# Nanobody replacements against SepF

The target was cell division protein SepF from a Thermoplasmatales archaeon.

Target sequence: MINMFGRQKKGYIDLEETGVEKKEEAKMYVRIAEVHKYEDLKELIKHVYEGNMLVMDISPVSADSIEVERIINEMKRVASDVNGDIVGIDRNRFMITPAGVKVDRRKLKTY

Starting nanobody, numbered sequentially along the chain: QVQLQESGGGLVQPGGSLRLSCAASGRLYSDDTLSWFRQAPGKEREFVAVALLGNDDIFYADSVQGRFTVSRDDAKNTVYLQMNSLKPEDTAVYYCAINRLGGSGGPQRYWGQGTQVTVSA

Folding the sequences together gives this model.
């Protein structure tokens, strides 16, 4: 039962362990992107298909409601293909999840 | 417009192999994606693999990673799905599909008719 993240959390490799340097590998990444136009999606959809989560910041295009609708509809299709999920985090940010990951839309209480 | 025809399905024993073909009639664009899906009786359609036709990126569902391989023959306008180490849970109708990013008319998706794969002892 070995922790995949090791015993360090820092912006650089911990050299305390003598002589061995390893790149941490994640099972899944959360990719973060700004979206400026519908055509940007060509470079983004691969991340969802390969099993990563994607957070899209649509602030640059948010004033163009038609373009926003096109973007969201395409990402709904990609999420549907992989049986993942898509949810708006706020007005300008949307999260798309890959296979096996769903978003619980109920907010958790911490008080 | 593009039309898709799958072929190569059949009955195979567990551990066996099959190669499916998805032959396209009509032009394939570099912006297209070609995907494989499967649907077993009583289940929802499941993603199997996708090829991004503009480059060599190919991605697989976890359930088939390492067992299935996508390849292309551009001269024949055909994409293949090589299925190795087949298991009974791979039994399904397999579909290929093209998704085309459109302009103002939005994206278009084109489906083949499917080919049956049956894995049983």
């Amino acid at each position: 039962m070995i922790n995949m993240f090791g015993r360090q959390k820092k912006g650089y490799i911990d050299l305390e362990e003598t002589g061995v340097e390893k790149k941490e590998e994640a099972k899944m990444y959360v990719r973060i992107a700004e979206v400026h136009k519908y055509e940007d999606l060509k470079e983004l959809i691969k991340h969802v298909y390969e099993g990563n989560m994607l957070v899209m910041d649509i602030s640059p295009v948010s004033a163009d409601s038609i373009e926003v609708e096109r973007i969201i509809n395409e990402m709904k299709r990609v999420a549907s293909d992989v049986n993942g999920d898509i949810v708006g985090i706020d007005r300008n940010r949307f999260m798309i999840t890959p296979a096996g990951v769903k978003v619980d839309r109920r907010k958790l209480k911490t008080y | 417009q593009v039309q898709l025809q799958e072929s190569g399905g059949g009955l195979v024993q567990p551990g066996g192999s099959l190669r499916l073909s998805c032959a396209a009639s009509g032009r394939l664009y570099s912006d297209d994606t070609l995907s494989w899906f499967r649907q077993a009786p009583g289940k929802e359609r499941e993603f199997v693999a996708v090829a991004l036709l503009g480059n060599d990126d190919i991605f697989y569902a976890d359930s088939v990673q390492g067992r299935f391989t996508v390849s292309r023959d551009d001269a024949k306008n055909t994409v293949y799905l090589q299925m190795n180490s087949l298991k009974p849970e791979d039994t399904a109708v397999y579909y290929c599909a093209i998704n085309r990013l459109g302009g103002s008319g939005g994206p278009q998706r084109y489906w083949g008719q499917g080919t049956q794969v049956t894995v049983s002892a």

Every structure and binding outcome here was predicted computationally, and nothing was measured.

## Round 1: L to W at position 53, L to F at position 101

In terms of predicted binding, this pair made the nanobody superior to the starting design and became the reference. In CDR2, L53 had made no steady contact, whereas W53 packed against target K42 and hydrogen-bonded to its backbone. In CDR3, F101 kept the leucine's contacts with target Y38 and K42 and traded E74 for L41. Binder L52 also reached target I45. The larger rings probably covered this helix better, though the pairing left individual credit unclear.

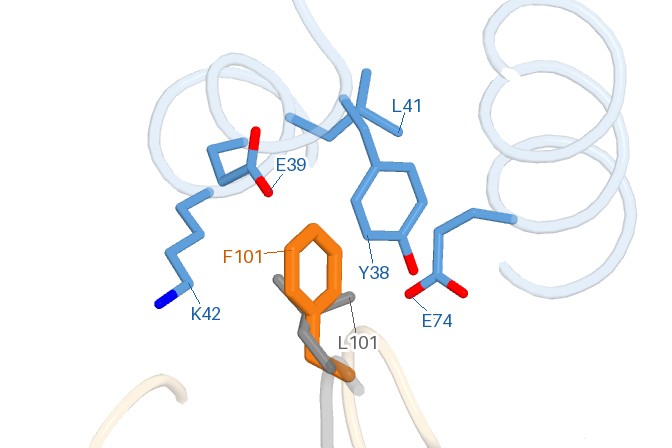
L to F at position 101 near target Y38, L41, K42 and E74, with the old side chain gray, the new one orange and target residues blue. Here and below, any dashes link polar atoms that lie close in one sampled model; the text goes by what most predictions agree on, which may be fewer bonds.

## Round 2: D to N at position 31, R to Y at position 109

These replacements severely impaired modelled binding and were dropped. D31 in CDR1 had formed a salt bridge with target K42, which neutral N31 hardly reached. In CDR3, Y109 packed against and hydrogen-bonded to target R77 but lost the arginine's salt bridge to D81. Binder R45 paired with D81 instead, while binder N99 lost its hydrogen bond to R77. Losing either original charge pair could have been costly.

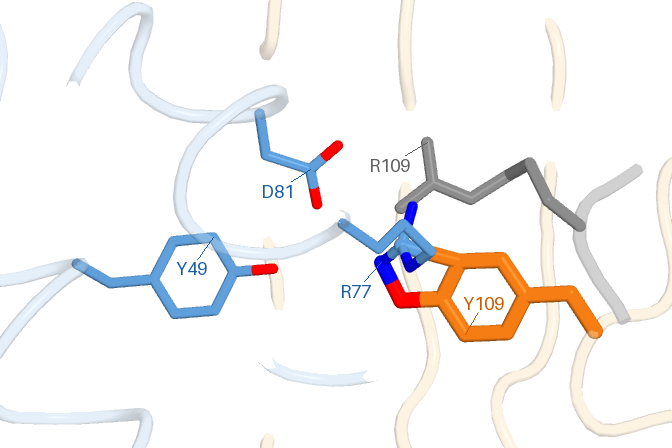
R to Y at position 109, with target Y49, R77 and D81.

## Round 3: V to P at position 50

This variant behaved as a badly compromised binder in the prediction, so V50 stayed. The CDR2 valine had rested against target Y49, and with proline no reliable complex emerged. Proline lacks a backbone NH and restricts backbone geometry, so it may have disturbed the strand leading into the loop.

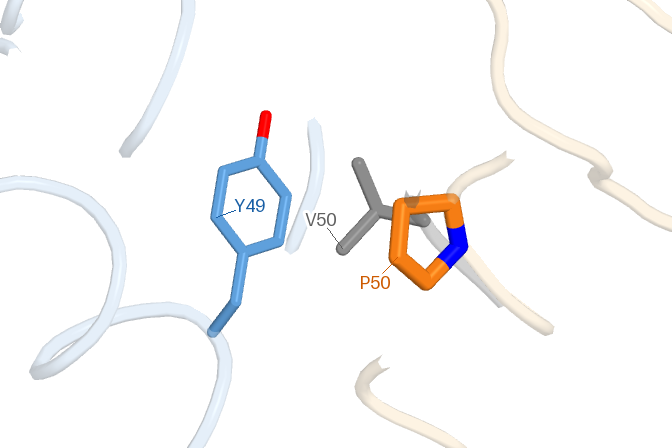
V to P at position 50 beside target Y49, with the variant laid onto the earlier design's pose.

## Round 4: G to D at position 102

Relative to the reference, this replacement reduced predicted binding and was not kept. G102 in CDR3 had only grazed target Y38 and R70, and aspartate found no steady partner. Binder P107 gained a backbone hydrogen bond to target R77, but D31 lost its salt bridge to target K42, W53 its hydrogen bond there, and L52 its contact with target I45. These scattered changes suggested that the loop depended on glycine's flexibility.

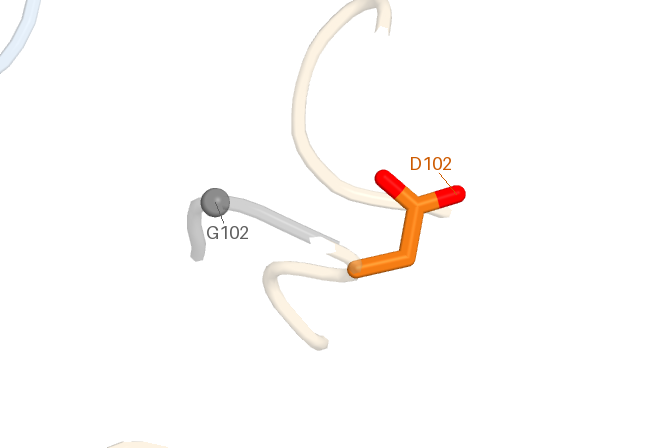
G to D at position 102, with the old binder laid onto the new pose and no target residue close enough to draw.

## Round 5: L to F at position 52, F to S at position 101

Together, these presumably made the binder far inferior to the reference, and the pair was discarded. In CDR2, F52 kept the leucine's packing on target I45 and K46 but lost Y49. Small, polar S101 retained target Y38 while giving up L41 and K42. Binder D31 and W53 also let go of K42. That stripped much of the cover from this part of the helix, although this round alone could not apportion the blame.

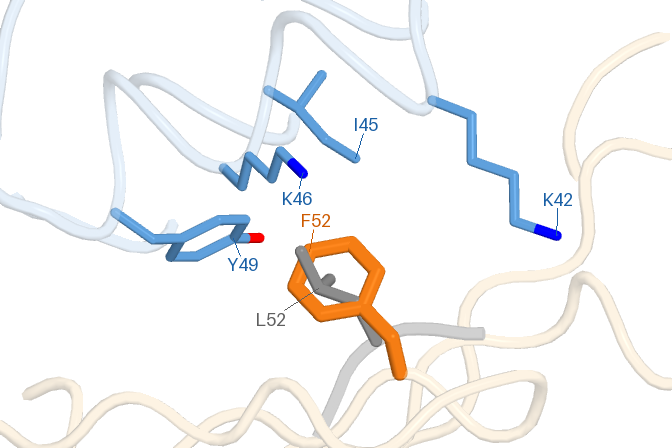
L to F at position 52, with target K42, I45, K46 and Y49.

## Round 6: N to V at position 99

Introduced into the reference, this replacement sharply impaired predicted binding, so N99 remained. The CDR3 asparagine had hydrogen-bonded to target E74 and R77 and packed against R77. An amide can both donate and accept hydrogen bonds, which suits such oppositely charged neighbours. Valine can do neither with its side chain, and the variant could not be placed on the target with confidence.

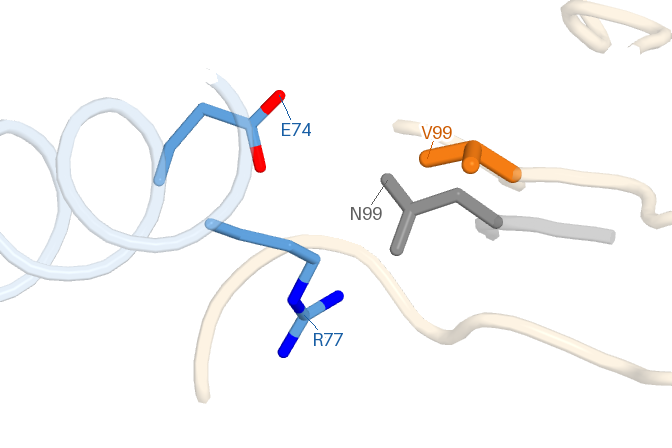
N to V at position 99, with target E74 and R77.

## Round 7: F to V at position 101

The variant was modelled as a compromised binder and set aside. Where F101 had spanned target Y38, L41 and K42, valine reached only Y38, and binder W53 lost its hydrogen bond to the K42 backbone. Being hydrophobic was apparently not enough here, since the side chain also needed reach.

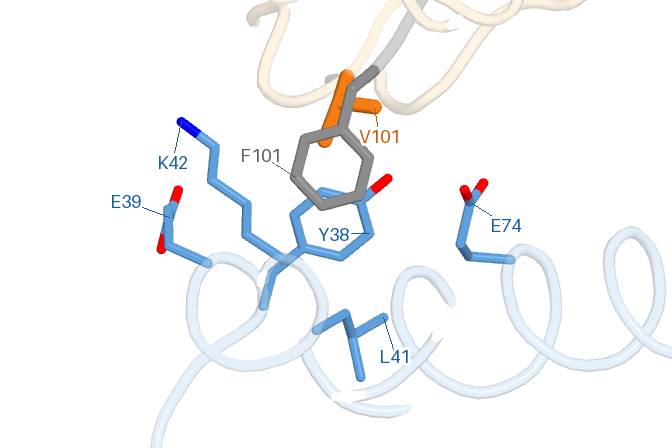
F to V at position 101, with target Y38, L41, K42 and E74.

## Round 8: D to T at position 57, F to V at position 101

This combination lowered computed binding, leaving the reference unchanged. D57 in CDR2 had just brushed target K46, and threonine made no steady contact. V101 scarcely reached target Y38, while binder D31 lost its salt bridge and W53 its hydrogen bond to target K42. Valine had already been unfavorable alone, so little could be concluded about threonine beyond its failure to rescue it.

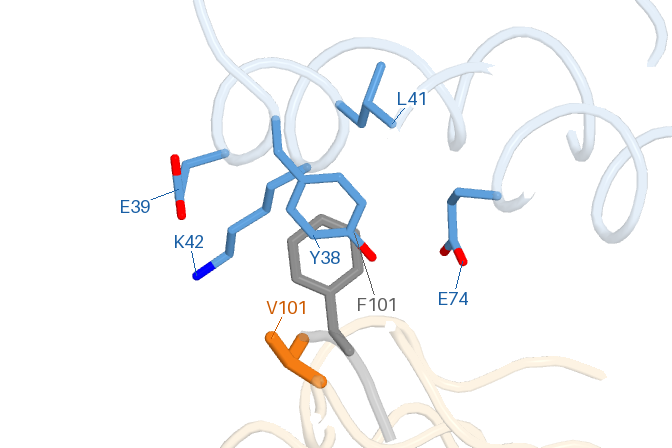
F to V at position 101 in the paired variant, with target Y38, L41, K42 and E74.

## Round 9: V to W at position 50, R to K at position 109

For binding the target, these presumably made the nanobody inferior to the reference, and neither was carried forward. W50 extended the valine's packing on target Y49 to I45 and K46, but binder L52 lost those same residues, as though displaced. K109 kept the salt bridge to target D81 without the arginine's packing on R77. Binder F101 gained target I45 and D31 packed on target K42, while W53 lost its hydrogen bond. Much of the new contact seemed merely to replace old contact.

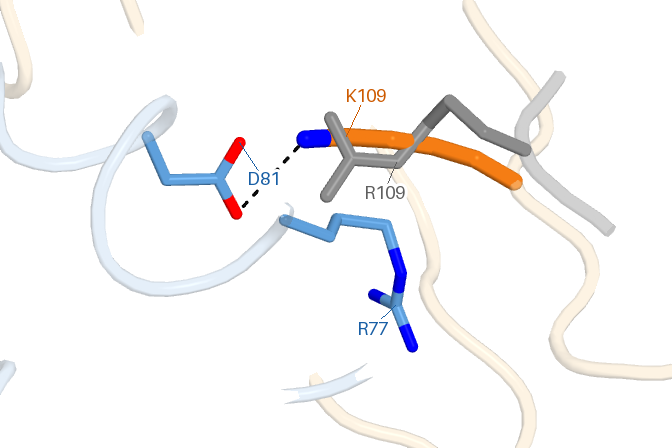
R to K at position 109 in the paired variant, with target R77 and D81.

## Round 10: R to K at position 109

On its own, this replacement greatly impaired predicted binding, and R109 was retained. Lysine again paired with target D81 and lost R77, and this time the binder shifted on the target. Arginine's flat guanidinium group can stack against another arginine despite their like charges, so shape probably mattered alongside charge. The milder loss in round 9 hinted that W50 had partly compensated.

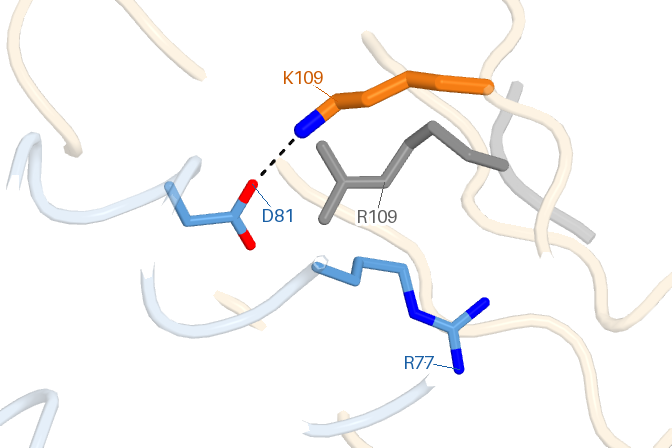
R to K at position 109 alone, with target R77 and D81.

## Round 11: L to Y at position 52

This variant behaved as a weaker binder in the model and was dropped. Leucine had packed on target I45, K46 and Y49. Tyrosine kept I45 but otherwise turned to target E74, packing and hydrogen-bonding there as the pose moved. Binder D31 and W53 lost target K42, which binder D57 took up, and binder T33 met target R77. The hydroxyl may have favored a polar partner at the expense of the original fit.

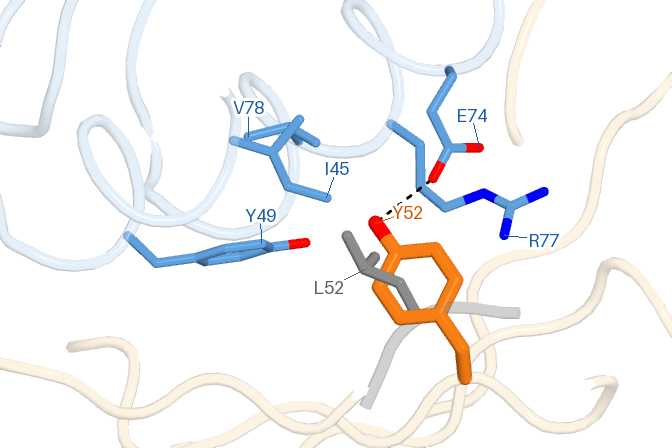
L to Y at position 52 near target I45, Y49, E74 and R77, with the old binder laid onto the new pose.

## Round 12: G to S at position 102

Against the reference, this replacement reduced expected binding, so glycine stayed. Serine lost the glycine's faint contacts with target Y38 and R70 and made no steady ones of its own. Binder F101 slipped off target L41, and W53 lost its hydrogen bond to target K42. Since a small neutral side chain was unfavorable as well as aspartate, loop geometry looked a likelier explanation than charge.

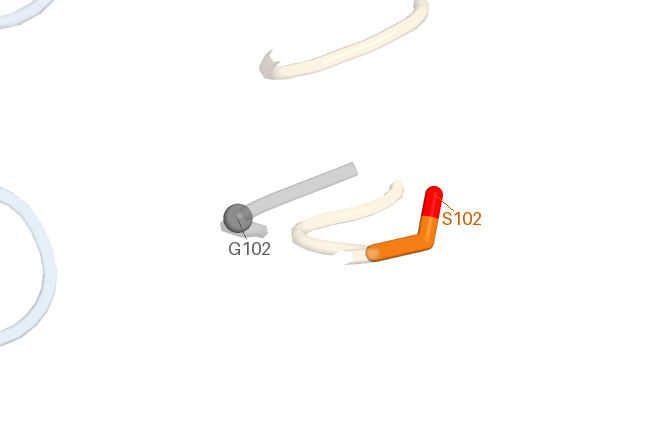
G to S at position 102, with the old binder laid onto the new pose and no target residue near enough to draw.

## Round 13: L to F at position 52

In predicted binding, this replacement made the nanobody superior, and the variant became the new reference. F52 covered the same target residues as leucine, I45, K46 and Y49, and binder D57 now packed on K46, although W53 lost its contacts with target K42. A broader ring without tyrosine's hydroxyl plausibly filled the patch better. In hindsight, S101 was the likely liability in round 5.

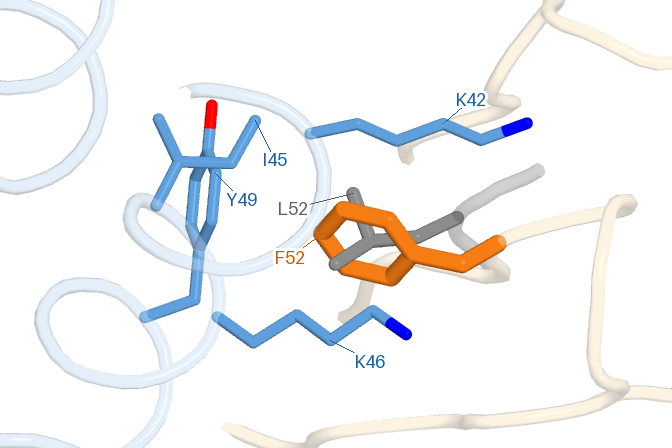
L to F at position 52 alone, with target K42, I45, K46 and Y49.

## Round 14: L to M at position 34, N to R at position 99

Introducing these strongly impaired modelled binding, and both were discarded. Neither residue at CDR1 position 34 made steady target contact. R99 gave up the asparagine's hydrogen bonds to target E74 and R77 for salt bridges with E74 and D81, plus packing and a hydrogen bond to Y49. These attractive contacts did not explain the loss. Arginine may have fitted poorly near target R77, or methionine may have disturbed the nanobody's core.

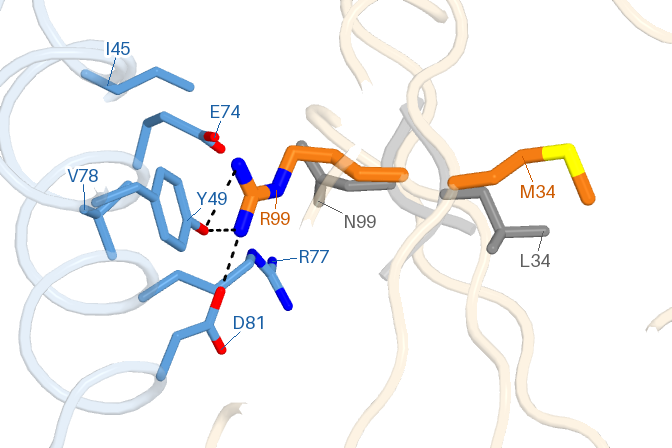
N to R at position 99 and L to M at position 34, with target Y49, E74, R77 and D81.

## Round 15: F to L at position 101

This reversion behaved as a compromised binder in the prediction, so F101 was kept. In the current reference, phenylalanine touched target Y38, L41, K42 and E74, and leucine held all of them except L41. This isolated one of the round 1 replacements and suggested that the ring helped by reaching L41.

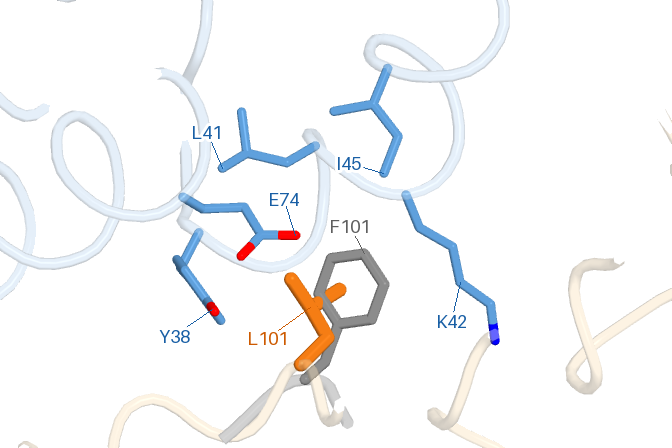
F to L at position 101, with target Y38, L41, K42 and E74.

## Round 16: D to Y at position 57

The effect on computed binding was a large reduction, and D57 remained. In this reference, the aspartate packed against target K46 and formed a salt bridge with it, despite lying near the like-charged target E43. Tyrosine yielded no trustworthy pose. Lost charge, added bulk or both could have been responsible.

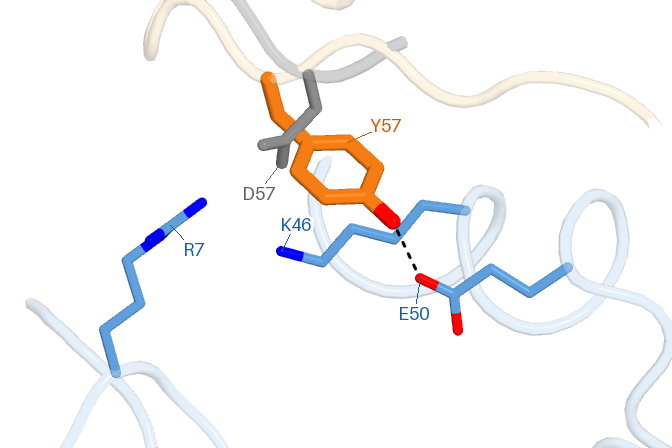
D to Y at position 57, with target R7, K46 and E50.

## Round 17: D to T at position 57, G to Y at position 103

This pair presumably left the binder far inferior to the reference and was not adopted. T57 lost the packing and salt bridge with target K46. In CDR3, G103 had only skimmed target R70, whereas Y103 packed on target E39 and hydrogen-bonded to K42. Binder F52 also lost target Y49. The new contacts apparently did not offset the losses, but the replacements could not be judged separately.

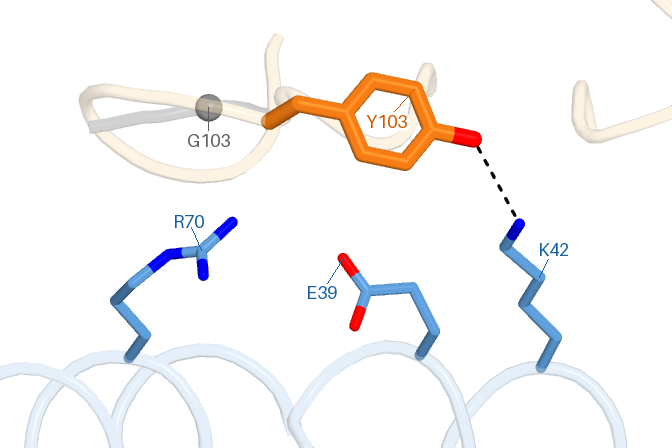
G to Y at position 103, with target E39, K42 and R70.

## Round 18: F to R at position 101

This replacement heavily impaired predicted binding and was dropped. Arginine still packed on target Y38 and K42 but lost the phenylalanine's contacts with L41 and E74. It was long enough, yet a flexible, positively charged side chain probably suited neither the hydrophobic L41 nor the neighbouring K42.

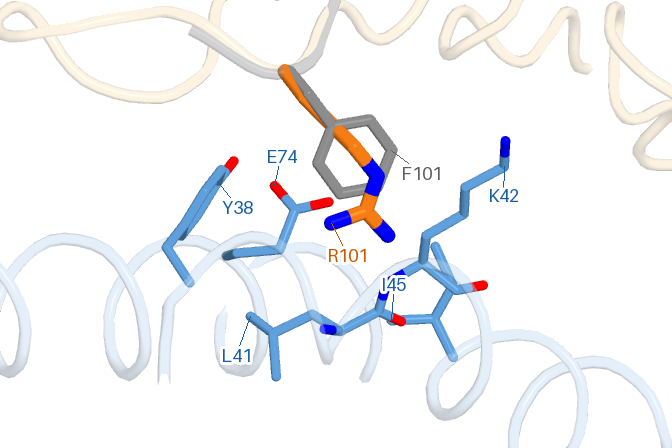
F to R at position 101, with target Y38, L41, K42 and E74.

## The resulting design

The best design overall came from round 13 and carried L to F at position 52, L to W at position 53 and L to F at position 101. It was predicted to bind far better than the starting nanobody, with moderate confidence in the modelled interface.

Final sequence: QVQLQESGGGLVQPGGSLRLSCAASGRLYSDDTLSWFRQAPGKEREFVAVAFWGNDDIFYADSVQGRFTVSRDDAKNTVYLQMNSLKPEDTAVYYCAINRFGGSGGPQRYWGQGTQVTVSA

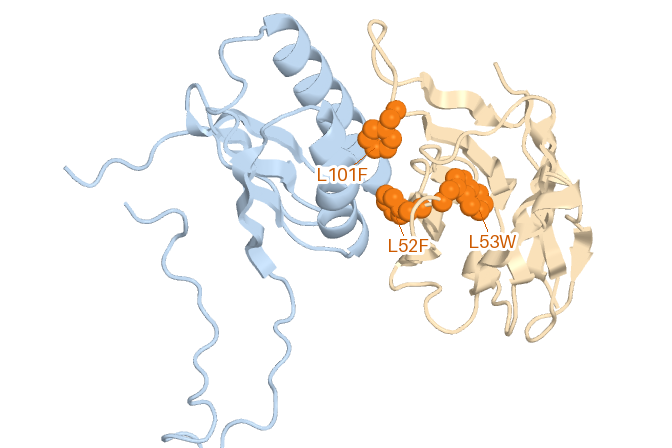
The whole final complex, with the target pale blue, the binder pale orange and the side chains that differ from the start as orange spheres.

## What this target wants from a binder

The predictions favored phenylalanine at two binder positions along the target helix spanning Y38 to E50. F101 covered target Y38, L41 and K42 and outdid leucine, valine and arginine. F52 covered target I45, K46 and Y49 and outdid leucine and tyrosine. Binder F47, V50 and F59 added packing around target Y49. W53 was carried along, but it was never tested alone and had no steady contact in the final model.

Around that packing, the models favored keeping the polar partners. Binder D31 and D57 paired with target K42 and K46, although D31 was only ever changed alongside another residue. On the target's other helical stretch, the preference was for an amide at binder position 99, linking E74 and R77, and arginine at 109, lying against R77 while pairing with D81.

The predictions argued against proline at binder position 50, tyrosine at 57, valine at 99, small or charged side chains at 101, replacing the flexible glycine at 102, and even the conservative lysine at 109. Extra contacts were no guarantee of better predicted binding, especially when they displaced existing ones.